The surface that this binder covers is a mixed one: a broad tryptophan ring with greasy neighbors at one end, and at the other a helix and loop carrying positive charges, with small polar groups between. It belongs to the target, a bacterial transcriptional regulator of the Cro/Cl family, whose members typically grip DNA through a helix-turn-helix. Both the complexes and the rankings below were computed from models of binder and target together; none of it was measured.

Target sequence: MIKIHLRELMWEKNISAVQIQKETGIHATTVSRIINGKQQNLGLETLDKLCTVLDCKIQDLITYERVNK
Starting binder: SNLPEYYYELEFMVEAGGRVLRAVEIYLAYSEEEREEALKIMAEEAERVREKARKKGVKYMINVLEVEDYEELEEAAREANPKAFWDYLNQ

Structure prediction before any mutation:
């Protein structure tokens, strides 16, 4: 299962949803869906913008977790 | 219509003893006028919580999240722990 850790990174780096929206131009409902784990598709441009505003690597933002454990 | 046009989750988080406590409040609006009032109410509520967190000297984060439907709001509320959050913040 692929997981997006946006909320955790926001907390760790003290970056709010409003700041993400303002700095990336990503629509508010898209940011909310990513935070709540409801966004099914993310483009490379969106991932690039998120890593940029969070100052993180892609592996900090996205992980693959096998569910058999 | 009989469905809201806007769905908001006002999310509060505080650090308490190495744990993060989370509370959520839901705001719905059926018109642009109601949306503007909801945003104002959420801003006032956020400031009240911010003041309490600052007085307590704890790390906090507050987010206004616009979501797409009731299902997203219900899930967010179900995953929160409002009793623990408010008990801690109001100590």

The starting binder, a 91-residue minibinder, met the target mainly through three strands and its second helix. On strand 1, Glu9 hydrogen-bonded to the target's Asn36, Glu11 formed a salt bridge with Arg7, and Met13 and Glu15 lay against Trp11. Val20 and Lys59 also touched Trp11, and Lys59 hydrogen-bonded to its backbone. Met61 reached Met10, Trp11, Asn14 and Ile15, while Asn63 met Ala17. Further along, Leu65 covered Ile35, Glu66 met Thr29 and Ser32, and three acids, Glu68, Glu72 and Glu75, faced Arg33 and Lys38. Every substitution below is in the binder.

The first trial combined L65V, V67I and E75M. Leu65, on strand 3, covered the target's Ile35; Val67, in the loop after it, only grazed Ser32 and Asn36; Glu75, on helix 2, held a salt bridge with Lys38. The variant ranked lower, and the starting binder remained the working design. Its model gave no dependable placement, so new contacts cannot be read. One likely factor is that methionine has no charge to offer Lys38.

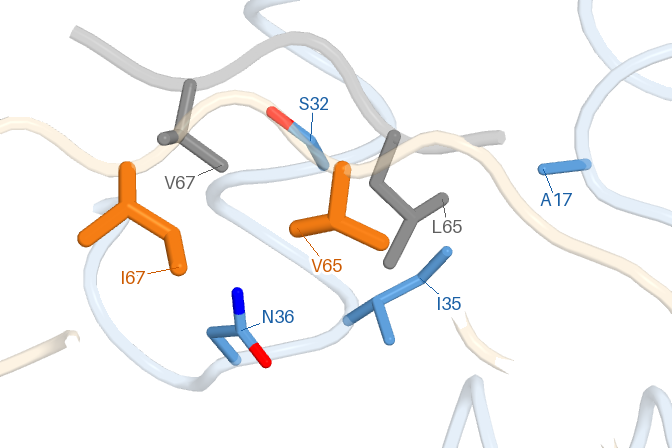
L65V and V67I in close-up, with old side chains gray, new ones orange, and the target's Ala17, Ser32, Ile35 and Asn36 blue. Throughout, dashed lines are the polar contacts of just the one model drawn; a bond that most other predictions lack is treated as absent in the text.

Trial 2 paired E9L with E66R. Glu9 hydrogen-bonded to the target's Asn36 from strand 1; Glu66, on strand 3, touched Thr29, and its own backbone hydrogen-bonded to Ser32. This pair ranked lower and was set aside. The complex was not modeled with confidence, but leucine's side chain cannot hydrogen-bond to Asn36, which may have contributed.

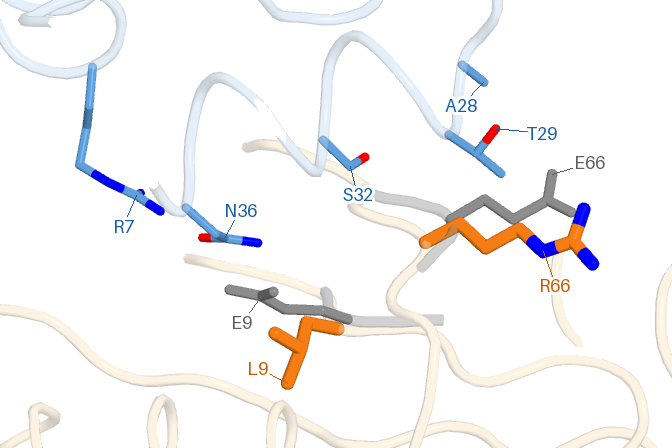
E66R and E9L beside the target's Arg7, Ala28, Thr29, Ser32 and Asn36.

Trial 3 brought together M13R, L65S and E66D. Met13 lay on the target's Trp11, Leu65 on Ile35, and Glu66 kept the contacts with Thr29 and Ser32 just described. Again the variant ranked lower, leaving the working design unchanged. No trustworthy new contacts emerged. Serine is smaller and more polar than leucine, so it probably covers Ile35 less well, though the three changes cannot be separated.

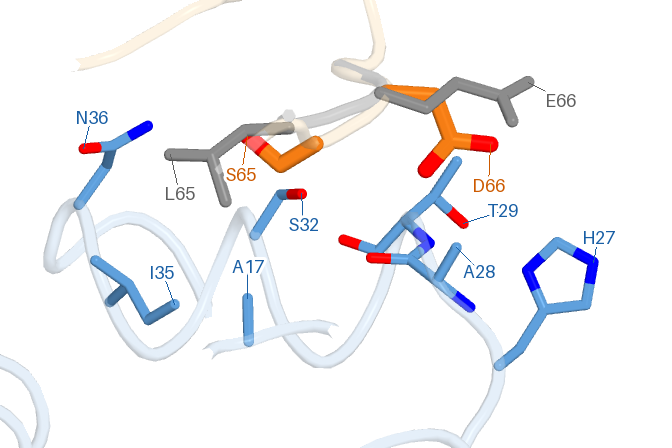
L65S and E66D, laid onto the earlier design's pose, near the target's Ala17, His27, Ala28, Thr29, Ser32, Ile35 and Asn36.

In trial 4 the substitutions were R22E and K59L. Arg22, on strand 2, sat close to the target's Arg7, a pairing of like charges. Lys59, in a loop, lay on Trp11 and hydrogen-bonded to its backbone. On paper R22E removes a repulsion, yet the double variant ranked lower and was not kept. With no reliable pose, the contacts do not settle why; leucine's inability to replace the lysine's hydrogen bond is one candidate.

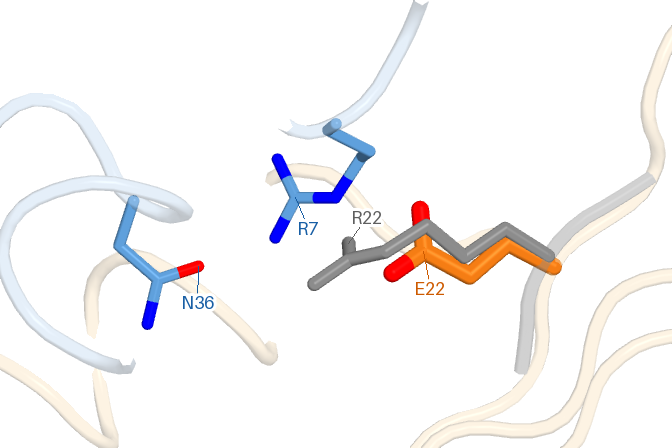
R22E, laid onto the earlier design's pose, with the target's Arg7 and Asn36.

Trial 5 tested L65I with E68D. Leu65 still covered the target's Ile35, and Glu68, in the loop after strand 3, both touched Arg33 and formed a salt bridge with it. These are gentle exchanges, one greasy residue for another and one acid for a shorter one. Even so, the variant ranked lower, and the working design stood. The pose was uncertain; aspartate's shorter reach toward Arg33 is a possible reason.

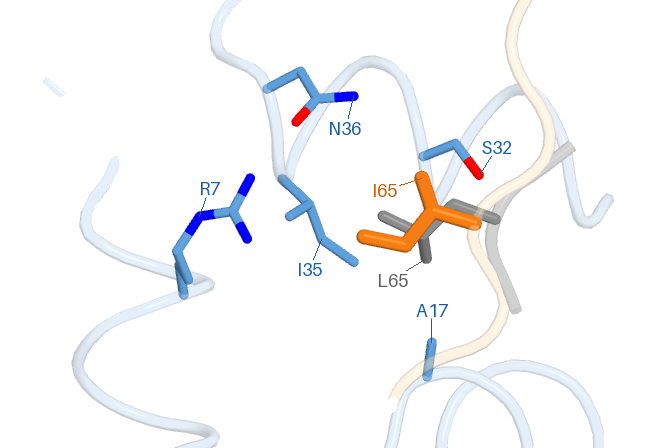
L65I shown with the target's Arg7, Ala17, Ser32, Ile35 and Asn36.

Trial 6 joined E9Q to two changes on helix 1, A46S and E51K. Glu9 hydrogen-bonded to the target's Asn36, whereas Ala46 and Glu51 had no steady contact with the target. The result ranked level with the working design, which was retained. Gln9 kept the hydrogen bond to Asn36, and Met13 now also touched Arg7. Glutamine is polar and about as long as glutamate, which probably explains why the bond survived.

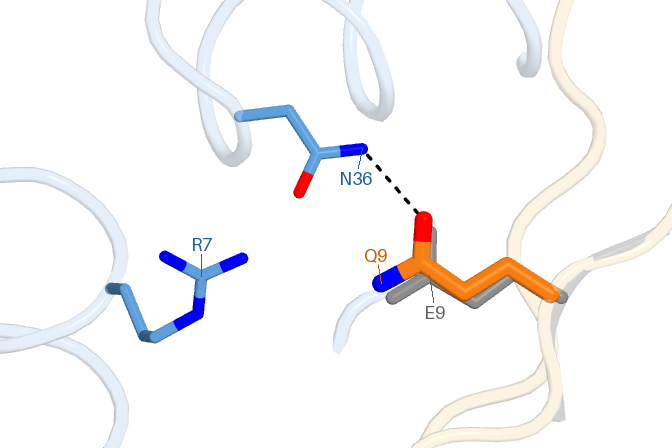
E9Q beside the target's Arg7 and Asn36.

Trial 7 combined L39F and A46S, both on helix 1 and both at positions without steady target contact. This variant ranked higher and became the working design. Neither new side chain touched the target, but Met13 gained contact with Arg7. That same gain appeared in trial 6 without a change in rank, so it does not explain the result, and the contacts offer no other reason.

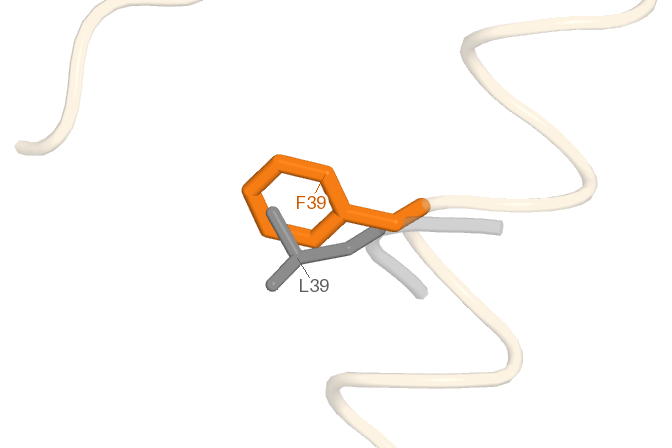
L39F on helix 1, with no target residue close enough to be drawn.

Trial 8 returned to the interface with L65Q and E75Y. Leu65 covered the target's Ile35; Glu75 now touched Lys38 as well as forming a salt bridge with it. The pair ranked lower and was dropped. The new pose was not dependable. Glutamine is a polar partner for greasy Ile35, and tyrosine lacks the negative charge that suits Lys38; either could have hurt.

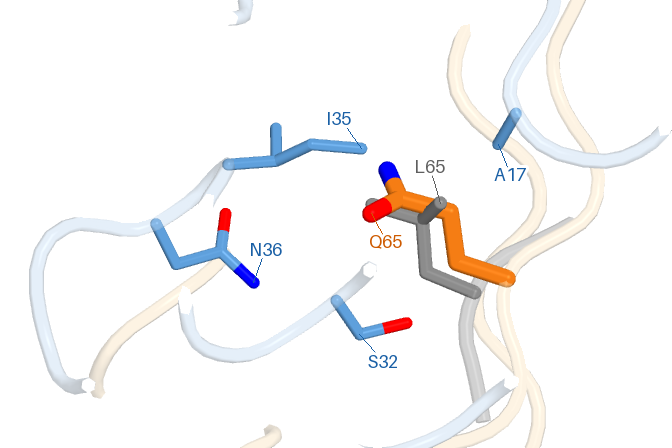
L65Q near the target's Ala17, Ser32, Ile35 and Asn36.

For trial 9, R22E was paired with E68D. In the current model Arg22 lay against the target's Arg7 despite their like charges, and Glu68 touched Thr29. The variant ranked lower, so the working design carried on. Its pose could not be trusted. Swapping Arg22 for an acid should have suited Arg7, and the contacts do not show why the pair fell short.

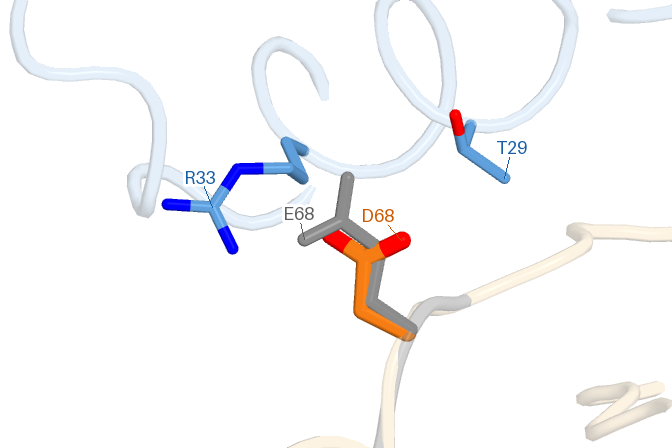
E68D with the target's Thr29 and Arg33.

Trial 10 made three changes: Y60N, E66S and E72L. Tyr60, on strand 3, made only slight contact with the target's Trp11; Glu66 touched Thr29, with its backbone bonded to Ser32; Glu72, on helix 2, held a salt bridge with Arg33. Here the drop was large: the variant ranked far lower and was rejected. No firm new contacts could be read, but leucine cannot form a salt bridge with Arg33, a plausible part of the loss.

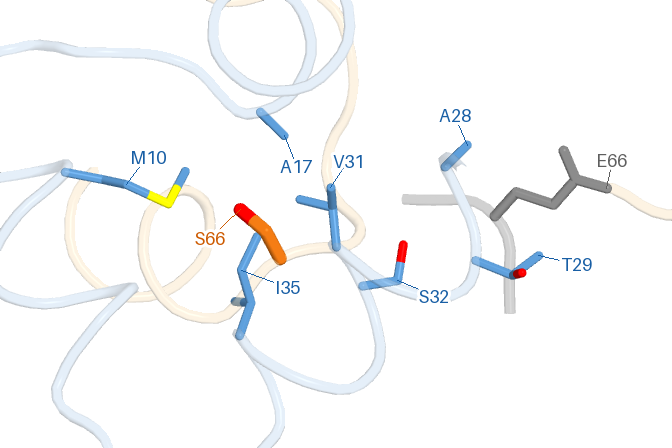
E66S, laid onto the earlier design's pose, among the target's Met10, Ala17, Ala28, Thr29, Val31, Ser32 and Ile35.

Trial 11 introduced V67A, N81D and Y88F. Val67 brushed the target's Thr29 and Ser32, while Asn81, in a loop, and Tyr88, on helix 3, had no steady target contact. The variant ranked far higher and became the working design. None of the new side chains touched the target, but Leu65 gained contact with Ser32, Glu66 a hydrogen bond to Thr29, and Glu68 contact with Arg33 in place of Thr29. The smaller alanine may have given these neighbors room, though the trial does not isolate it.

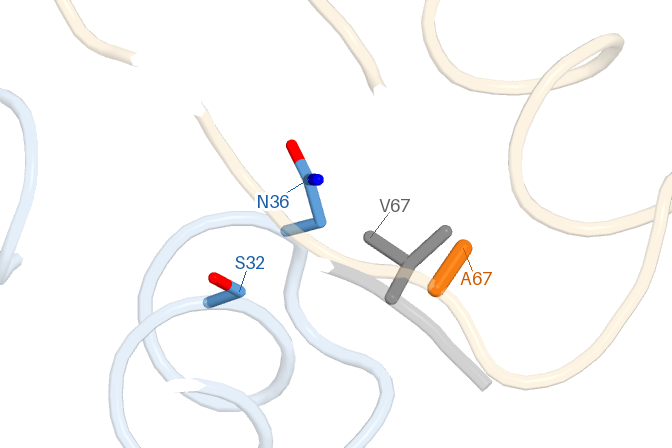
V67A beside the target's Ser32 and Asn36.

Trial 12 changed strand 1 twice, with E9N and E15Y. Glu9 hydrogen-bonded to the target's Asn36, and Glu15 lay against Trp11. The pair ranked far lower and was discarded. Tyr15 still lay on Trp11, but Asn9 lost steady contact with the target. Asparagine is polar but shorter than glutamate, so it probably fell short of Asn36.

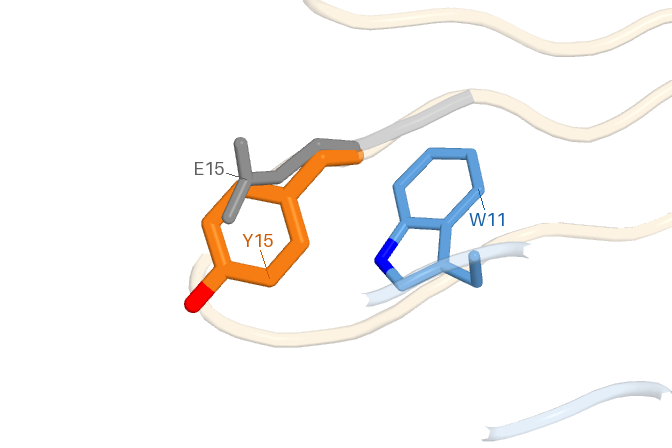
E15Y against the target's Trp11.

Trial 13 comprised P4Y, V20I and E72D. Pro4, in a loop, had no steady target contact; Val20, on strand 2, lay on the target's Trp11; Glu72 paired with Arg33 and also touched Lys38. The outcome was far lower in rank, and the working design held. Ile20 kept Trp11 and Asp72 kept the salt bridge, but the Lys38 contact disappeared, as did Leu65's with Ser32 and Glu66's hydrogen bond to Thr29. Aspartate's shorter side chain may account for the missing Lys38 contact.

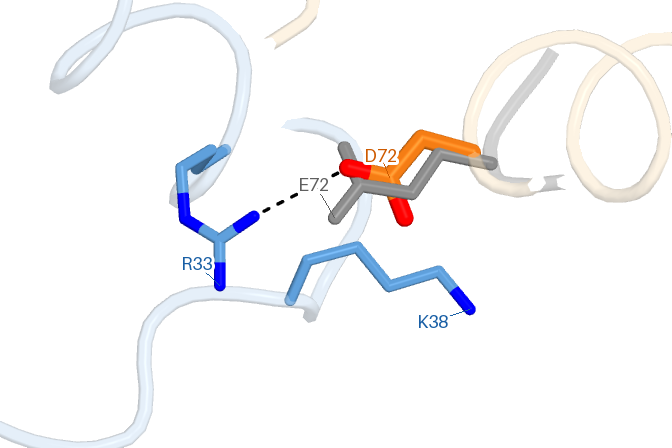
E72D, from the trial with P4Y and V20I, near the target's Arg33 and Lys38.

Trial 14 struck three contact positions at once: E11V, M13F and M61S. Glu11 formed a salt bridge with the target's Arg7, Met13 touched Arg7 and Trp11, and Met61 covered Met10, Trp11, Asn14 and Ile15. The variant ranked far lower and went no further. Its pose was unreliable, but valine cannot supply the charge that Arg7 had been paired with, a likely contributor.

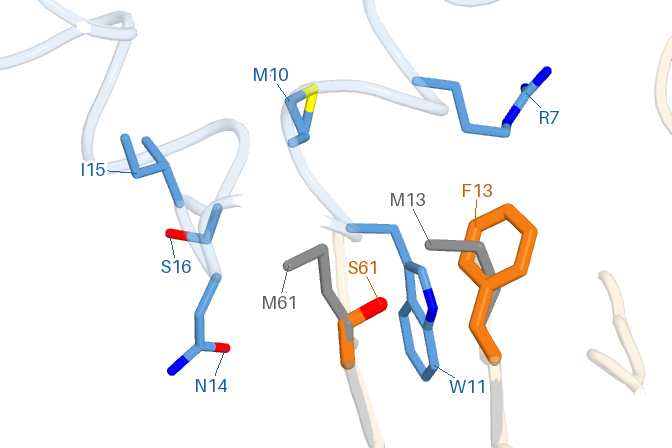
M61S and M13F, laid onto the earlier design's pose, with the target's Arg7, Met10, Trp11, Asn14, Ile15 and Ser16.

Trial 15 put E15S and V20T together, at two positions resting on the target's Trp11. It ranked lower, and the working design was unchanged. Both new residues still touched Trp11, and Thr20 even added a hydrogen bond to it. Serine is smaller than glutamate and probably covers less of the ring, but the listed contacts alone do not explain the drop.

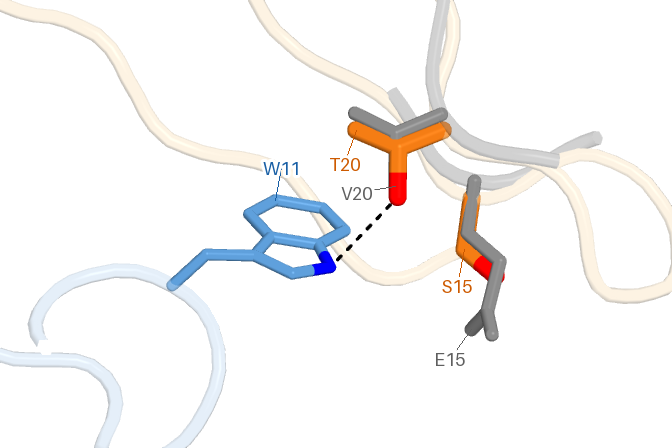
V20T and E15S at the target's Trp11.

Trial 16 combined R19K, V20I and E72D. Arg19, on strand 2, had no steady target contact; Val20 and Glu72 had the same partners as in trial 13. The variant ranked far lower and was not adopted. Ile20 stayed on Trp11 and Asp72 stayed paired with Arg33, while contact with Lys38 and Glu66's hydrogen bond to Thr29 were lost. The shorter acid again seems a reasonable suspect, though V20I accompanied it both times.

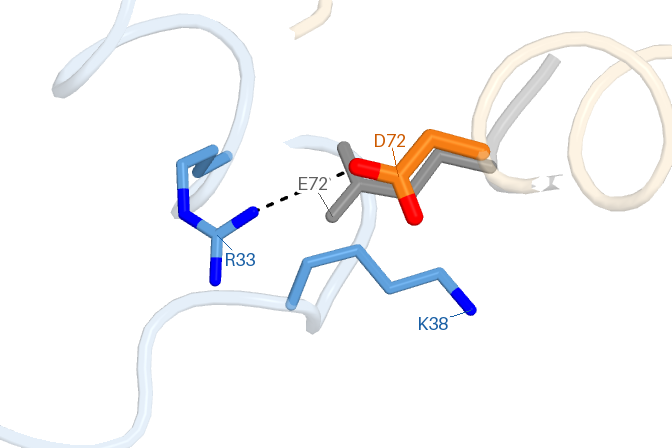
E72D, from the trial with R19K and V20I, near the target's Arg33 and Lys38.

Trial 17 moved away from the interface with E33K and I41L on helix 1 and P82S on helix 3. None of the three original residues had steady contact with the target. The variant ranked higher and became the working design. The new side chains did not touch the target either; the one gain was Arg22 lying against Arg7. Since those charges are alike, that contact is a poor explanation, and the cause remains open.

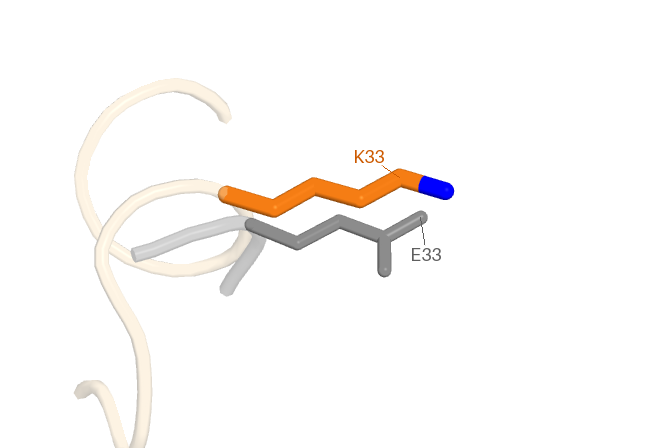
E33K on helix 1, with no target residue close enough to be drawn.

Trial 18 paired E11Y with E72L. Glu11 held its salt bridge with the target's Arg7, and Glu72 held one with Arg33 while touching Lys38. The variant ranked far lower and was turned down. Tyr11 still touched and hydrogen-bonded to Arg7, and Leu72 still touched Lys38, but both salt bridges were gone, along with Leu65's contact with Ser32 and Glu66's hydrogen bond to Thr29. Losing two negative charges opposite two arginines is the likeliest reason.

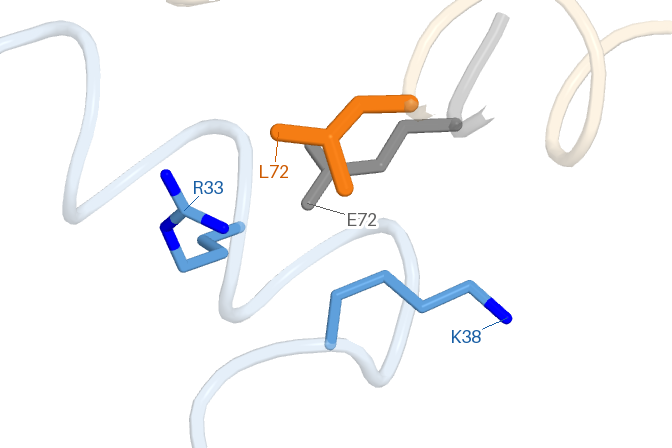
E72L with the target's Arg33 and Lys38.

That was the last trial, and the variant from trial 17 finished as the best design, ranked far higher than the starting binder.

Final design: SNLPEYYYELEFMVEAGGRVLRAVEIYLAYSEKEREEAFKLMAEESERVREKARKKGVKYMINVLEAEDYEELEEAAREADSKAFWDFLNQ

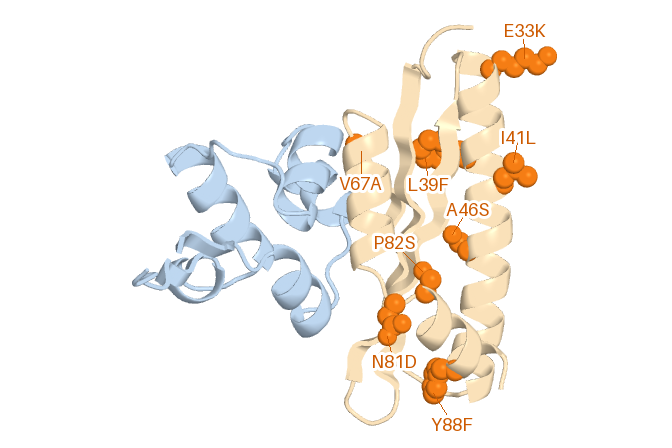
The whole final complex, target pale blue and binder pale orange, with side chains that differ from the start as orange spheres.

Taken together, the predictions favor a binder that answers each part of this surface in kind. Around the target's Trp11 they favor the original set of Met13, Glu15, Val20, Lys59 and Met61; replacements at 15 and 20 ranked lower even when they still touched the ring, so contact alone is not enough. Opposite Arg7 they favor an acid at position 11. Asn36 wants a long polar side chain at position 9, where glutamine held level but asparagine and leucine did not. Leucine is favored at 65 over valine, isoleucine, serine or glutamine, and glutamate at 66 beside Thr29 and Ser32. Toward Arg33 and Lys38, full-length glutamates are favored at 68, 72 and 75; aspartate at 68 or 72 looks risky, as does an uncharged residue at 72 or 75. These lessons carry doubt, because every trial changed several residues together. Position 22 stays puzzling, since arginine outranked glutamate despite facing Arg7. Each gain in rank came from substitutions at positions with little or no target contact, so the predictions favor keeping the contact residues and looking for improvement around them.